# Fitting a nanobody to the helices of a DUF4277 protein

How do you grip a surface with so few polar handles? This site, on a DUF4277 domain-containing protein from Cyanophyceae, is mostly helical and rich in leucine, methionine and isoleucine. Burying such side chains frees ordered water, but a binder must also match their shape. Every structure and binding effect here is computed, not measured.

Target: MAHLPQQIISERIDDVVLLLEVMKKMGLPEILNQYLPRHWKQEGLDWGWVACIWLSYIISQGDHRKVRVREWVEQRHYTIEQVCGIKIRETDFTDDRLGILLKRLSKPETWK

Starting nanobody: QVQLQESGGGLVQPGGSLRLSCAASGSTDSILLIGWYRQVPGKERELVATILPNGITYFADSARGRFTISRGNAKNTVYLQMNNLKPEDTAVYYCWSASIYDGLSATWGQGTQVTVSS

Folding the sequences together gives this model.
């Protein structure tokens, strides 16, 4: 019987934990939700959290491509949920969901 | 479209102080977060400090109580005041910024070396 040492697991995700903790403590997801309300029929993660988690990916990895963020989140699914106190669904970081977010972020009216 | 220029690094003795500056230019109105990373050769980057537009700040445990982060008068410059420096603070310090107004993006500067040695 063998299992990974707790130190190794923590070391692989320390940047993510730190960034997400910072964003949570600053109230950033809640601020962004005010500008990015969910449609009443939409299920899944609030847009503020999708944005913050995606931004943490960009900062941590230096990679802006949305095609890699879904895989990155899957590898850290449990840790992100525990740090943020949220539930991540399989569909929260699909290409379609990420594309919708980018489109909304790019419109000036979003920020009025 | 944001460019970052760090300055203020150098050689200092243990217990000393340095003030790092990060000057932002370009689409600076789009900056949501700005802060500092550091990287020790052979190790992964470590978040040191960050500041929100509303003034809320965060510090890594290794920096808490010794470092402060602040903005200049024009809000396009961010300072990292480092006091009571230790040899383990030796690293390349990078300013970074993140924006979401024109899409999700992050930018890093070229880095400034801080060396703490007797």

Numbering is sequential along each chain, with no antibody scheme. Substitutions are always in the binder, and each design is made from and compared with the incumbent, the best so far.

## 1. L52F and G103A

L52 in CDR2 rests on target M26, while G103 in CDR3 grazes target L102 and L105. Is binding predicted to survive both substitutions intact?

Result: No, it weakens, and the starting design stays. No reliable pose emerges; either larger side chain might crowd the interface.

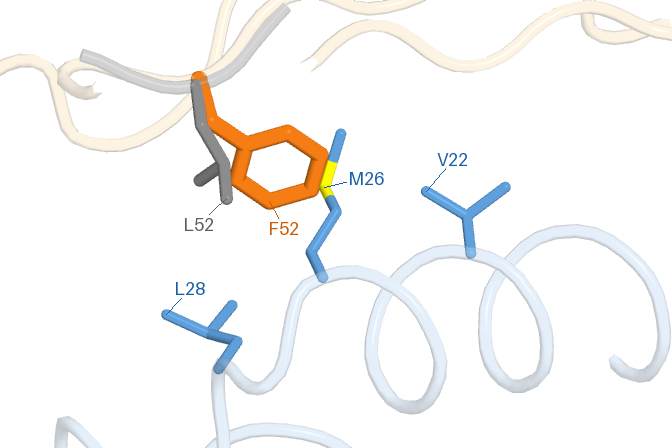
L52F laid onto the earlier pose near target V22, M26 and L28, with old side chains gray, new ones orange and target residues blue. Only one of the repeated predictions is pictured each time, with dashes for its possible hydrogen bonds; the discussion ignores those that don't recur across predictions.

## 2. L33P and L52D

L33 in CDR1 shares target M26 with L52. Is this variant predicted to be the better binder?

Result: No, predicted worse, with an uncertain pose. Proline may distort the loop, and aspartate is probably costly to bury against methionine.

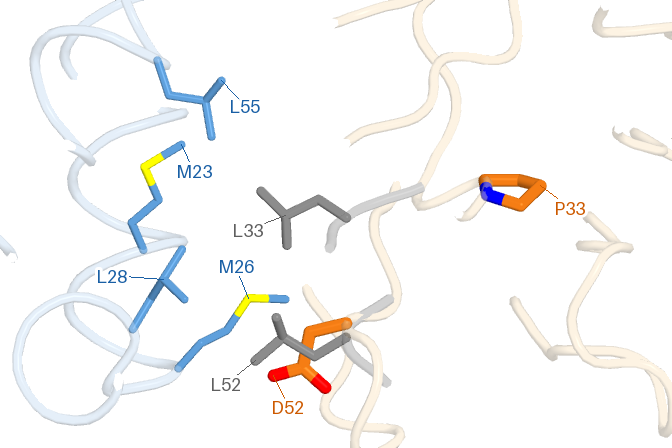
L33P and L52D laid onto the earlier pose near target M23, M26, L28 and L55.

## 3. L52M

L52 still lies against target M26. Is the methionine variant predicted to bind more strongly or more weakly?

Result: More strongly, and it becomes the incumbent. M52 reaches target L28 as well as M26, and binder L33 gains target M23 and L28. A flexible, unbranched nonpolar chain seems to fit well here.

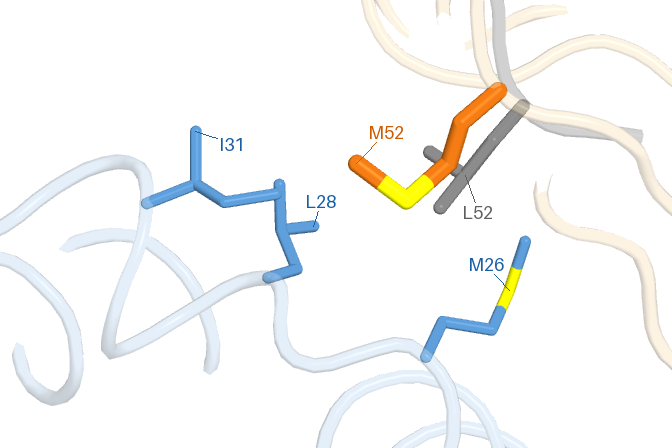
L52M beside target M26, L28 and I31.

## 4. L33F

L33 now touches target M23, M26 and L28. Does predicted binding survive L33F intact?

Result: No, it weakens. The pose is unreliable, so contacts offer no explanation, and L33 stays.

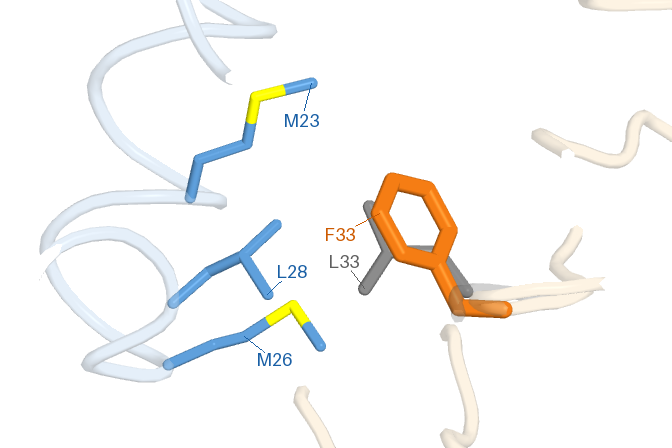
L33F beside target M23, M26 and L28.

## 5. D102P

D102 in CDR3 only brushes target S106. Is the proline variant predicted to be the better binder?

Result: Yes, far better, and P102 is kept. It settles against target S106, and their backbones share a hydrogen bond. Proline may hold the loop in a suitable shape while removing a charge near nonpolar surface.

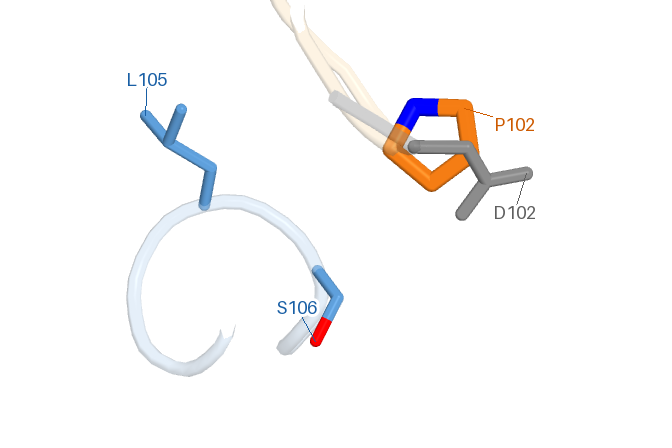
D102P beside target L105 and S106.

## 6. L33F and W96L

L33 contacts target M23 and M26, and W96 in CDR3 contacts target I59. Is this pair predicted to make a stronger or a weaker binder?

Result: A stronger one, and both carry forward. F33 adds target L28, while L96 retains I59. Since L33F alone lost earlier, the smaller residue 96 may make room for the ring, though P102 has also arrived since then.

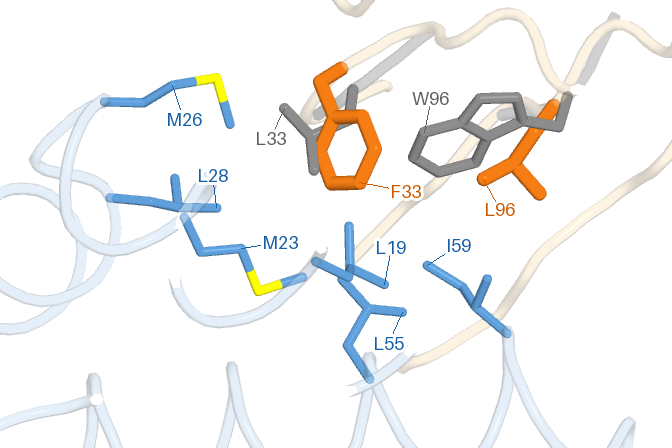
L33F and W96L among target L19, M23, M26, L28, L55 and I59.

## 7. I56K and T57W

In CDR2, I56 leans on target M26, and T57 has no lasting contact. Is binding predicted to survive these substitutions intact?

Result: Yes, and it improves, so both are kept. K56 still meets target M26, and framework L47 gains target L19. W57 makes no steady contact, leaving the gain largely unexplained.

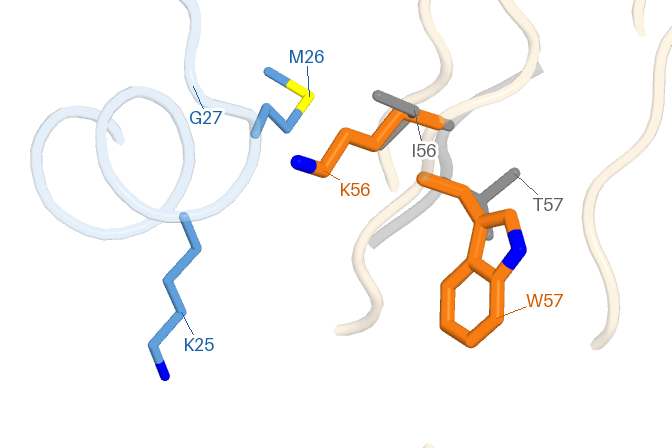
I56K and T57W near target K25, M26 and G27.

## 8. F33W and L104F

F33 covers target M23, M26 and L28; L104 in CDR3 covers target W54, I58 and L105. Are larger rings predicted to give the better binder?

Result: No, far worse. W33 loses target L28 but gains L19 and V22, and F104 spreads to target A51, L55, L101 and L102. Binder I100 loses target W111, suggesting that the extra bulk displaces existing packing.

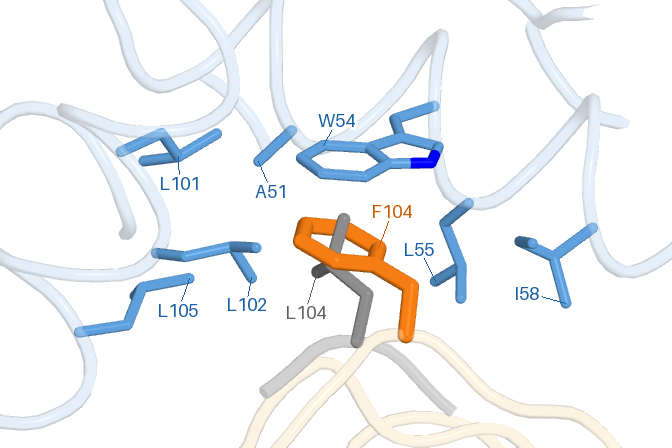
L104F among target A51, W54, L55, I58, L101, L102 and L105.

## 9. Y58P and S99T

Y58 in CDR2 lies on target V22 and K25; S99 in CDR3 skims target L55. Is the variant predicted to be stronger or weaker?

Result: Neither, so the incumbent stays. P58 loses steady contact, and T99 remains peripheral. Binder W57 picks up target K25 and binder L47 forms a backbone hydrogen bond to target D15, perhaps compensating.

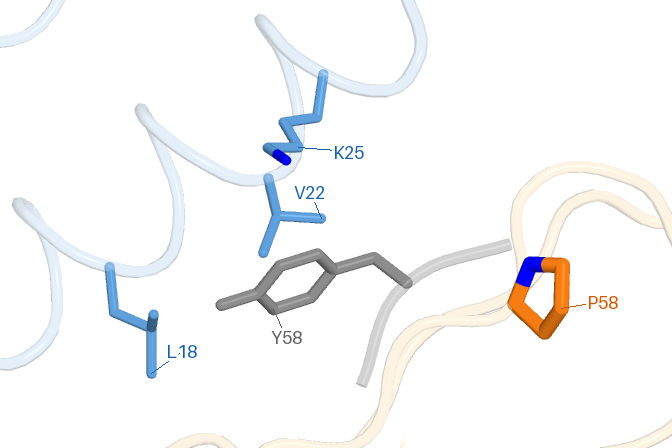
Y58P near target L18, V22 and K25.

## 10. M52S and L96W

M52 spans target M26 and L28, and L96 touches target I59. Does predicted binding survive this pair intact?

Result: No, it weakens greatly. S52 has no lasting contact, while W96 reaches target L19 as well as I59. Lost nonpolar cover, renewed crowding or both could be responsible.

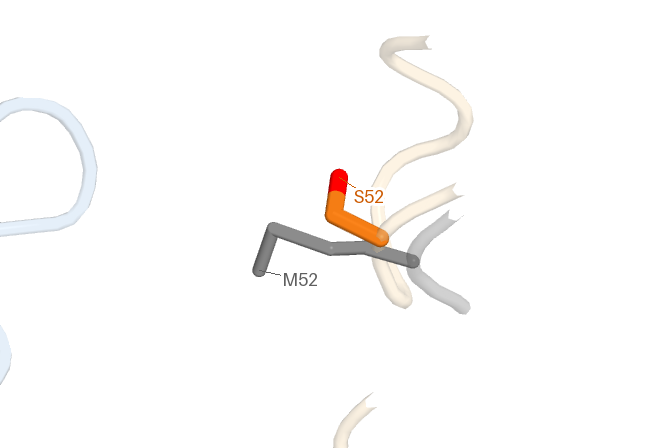
M52S, with the old binder laid onto the new pose and no target residue close enough to draw.

## 11. L104W and A106F

L104 sits against target W54, I58 and L105; A106 in CDR3 grazes target I58 and I59. Is this variant predicted to bind better?

Result: No, far worse, with no dependable pose. Two large rings may exceed the available space.

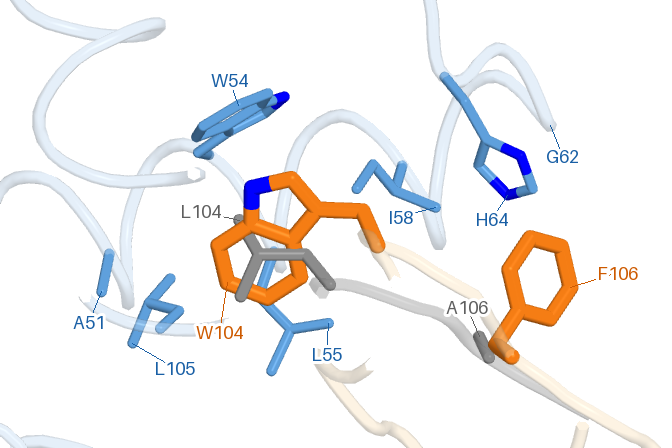
L104W and A106F near target A51, W54, L55, I58, G62, H64 and L105.

## 12. T50L

T50 in CDR2 meets target V22 and M26. Does leucine make a stronger or a weaker predicted binder?

Result: Neither, and T50 stays. L50 keeps both partners, while binder F33 trades target M26 for L55 and I59. The rearrangement apparently breaks even.

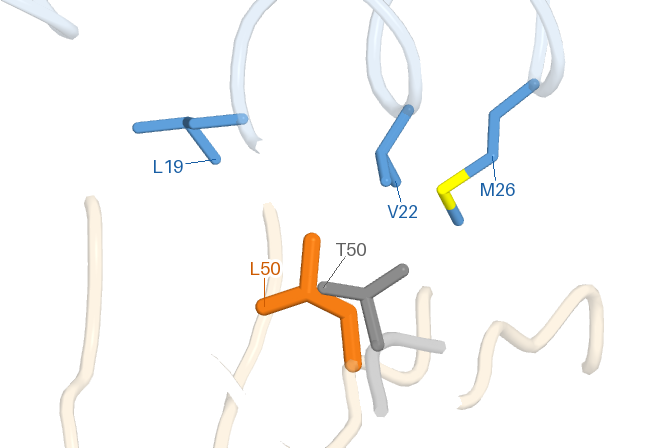
T50L beside target L19, V22 and M26.

## 13. K56I

K56 rests on target M26. Is binding predicted to survive a return to isoleucine intact?

Result: Yes, intact, and the incumbent keeps K56. I56 touches the same methionine, so the charge seems dispensable. This points to W57 as the likelier source of design 7's gain.

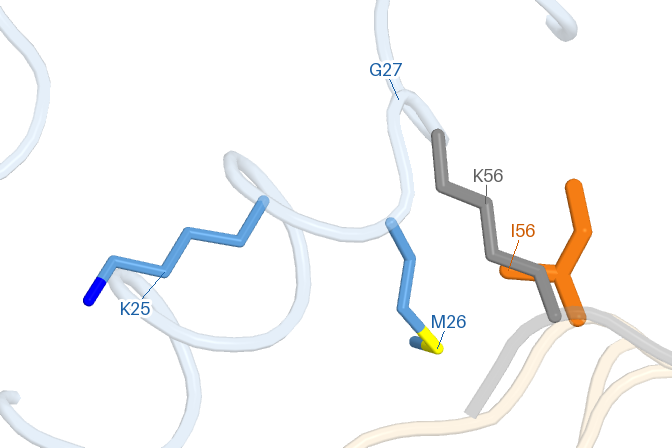
K56I near target K25, M26 and G27.

## 14. T50Y

T50 again starts against target V22 and M26. Is tyrosine predicted to give the better binder?

Result: No, predicted worse. Y50 adds target L19, but binder L47 loses it. Where threonine and leucine fit, the ring may intrude on a neighbor.

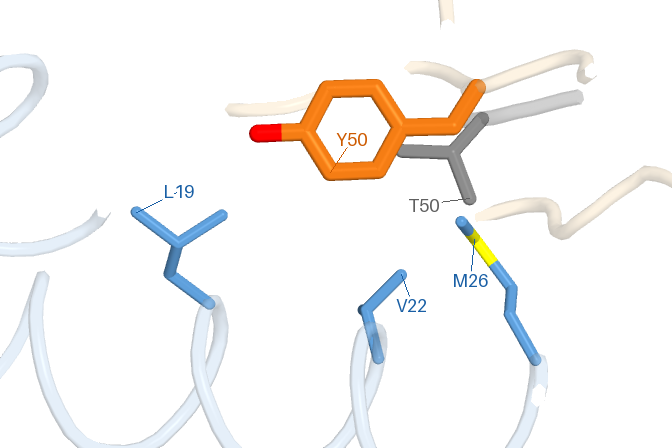
T50Y beside target L19, V22 and M26.

## 15. F33Y

F33 packs against target M23, M26 and L28. Is an added hydroxyl predicted to strengthen or weaken binding?

Result: It weakens it greatly. Y33 keeps target M23 and gains L19 but loses M26 and L28. These nonpolar surroundings probably offer the hydroxyl neither room nor a partner.

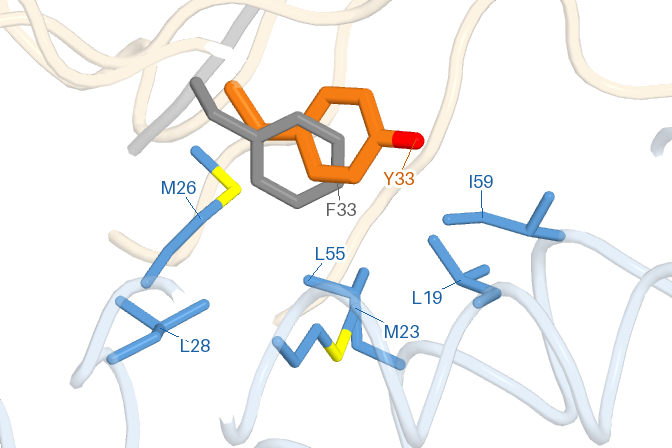
F33Y among target L19, M23, M26, L28, L55 and I59.

## 16. S99Q

S99 hardly reaches target L55. Does predicted binding survive glutamine intact?

Result: Yes, intact, and S99 stays. Q99 is just as peripheral, so its extra length probably goes unused.

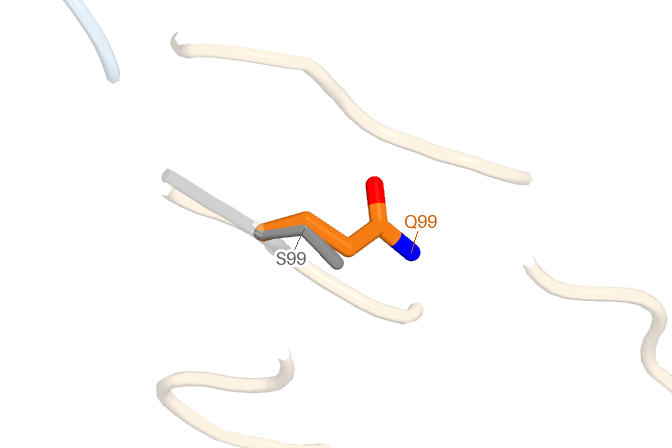
S99Q, with no target residue close enough to draw.

## 17. A98M and Y101H

In CDR3, A98 touches target L55, and Y101 covers target S106, P108 and W111. Is this variant predicted to be better?

Result: No, far worse. M98 extends to target M23 and I59, H101 retains only W111, and binder F33 loses target M26. Crowding at 98 or reduced cover at 101 could explain it.

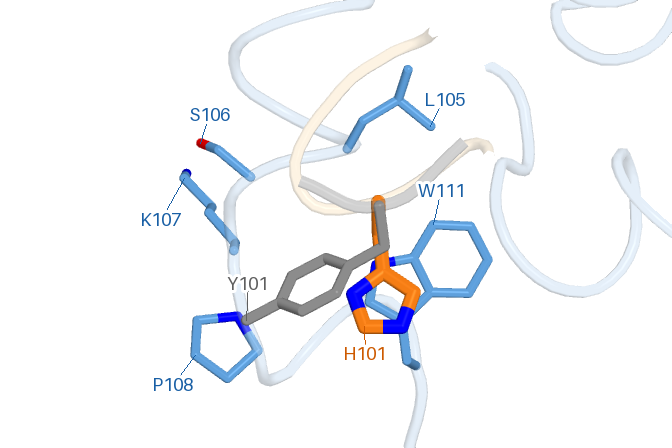
Y101H near target L105, S106, K107, P108 and W111.

## 18. S99G

S99 still only skims target L55. Is the glycine variant predicted to be stronger or weaker?

Result: Neither, and the incumbent stays. G99 remains marginal, and binder A106 gains target I59. Side-chain identity seems to matter little at 99.

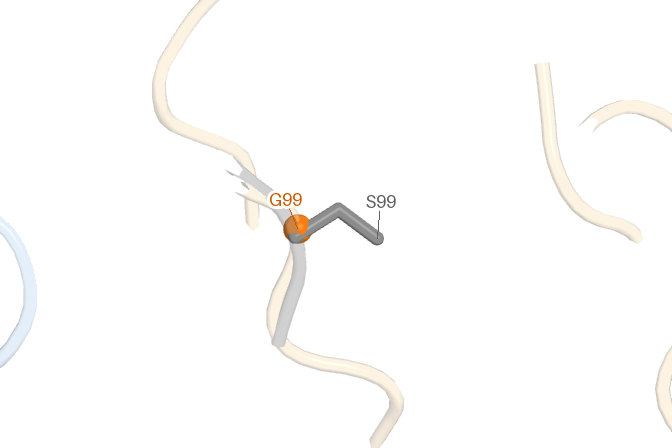
S99G, with no target residue close enough to draw.

## The best design

Design 7 is best overall, carrying L33F, M52 in place of L52, I56K, T57W, W96L and D102P. It has a confidently modelled interface and is predicted to bind far better than the start.

Final nanobody: QVQLQESGGGLVQPGGSLRLSCAASGSTDSILFIGWYRQVPGKERELVATIMPNGKWYFADSARGRFTISRGNAKNTVYLQMNNLKPEDTAVYYCLSASIYPGLSATWGQGTQVTVSS

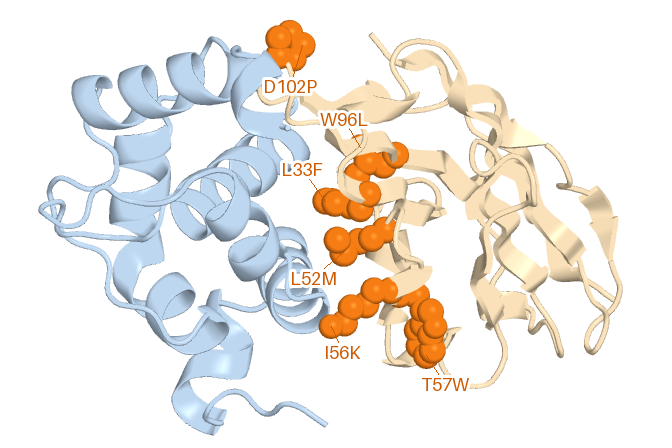
The final complex, with the target pale blue, the binder pale orange and changed side chains as orange spheres.

## What this target wants

The predictions favor closely fitted nonpolar side chains. Around target M23, M26 and L28, they favor methionine at binder position 52 and phenylalanine at 33, the latter in a design with leucine at 96 against target I59. Binder L47 and T50 cover target V22.

In CDR3, the favored arrangement puts A98 on target L55, I100 and Y101 on target W111, and L104 on target W54, I58 and L105. Proline at 102, with its backbone bond to target S106, gives the largest predicted gain from a single substitution. Position 99 is tolerant, 56 accepts lysine or isoleucine, and W57 seems worth keeping.

The predictions disfavor tyrosine at 33 or 50. Polar residues at 52, tryptophan at 33 and greater bulk at 98 or 104 also look risky, although each was tried only alongside another substitution. More contacts alone do not make a better predicted binder.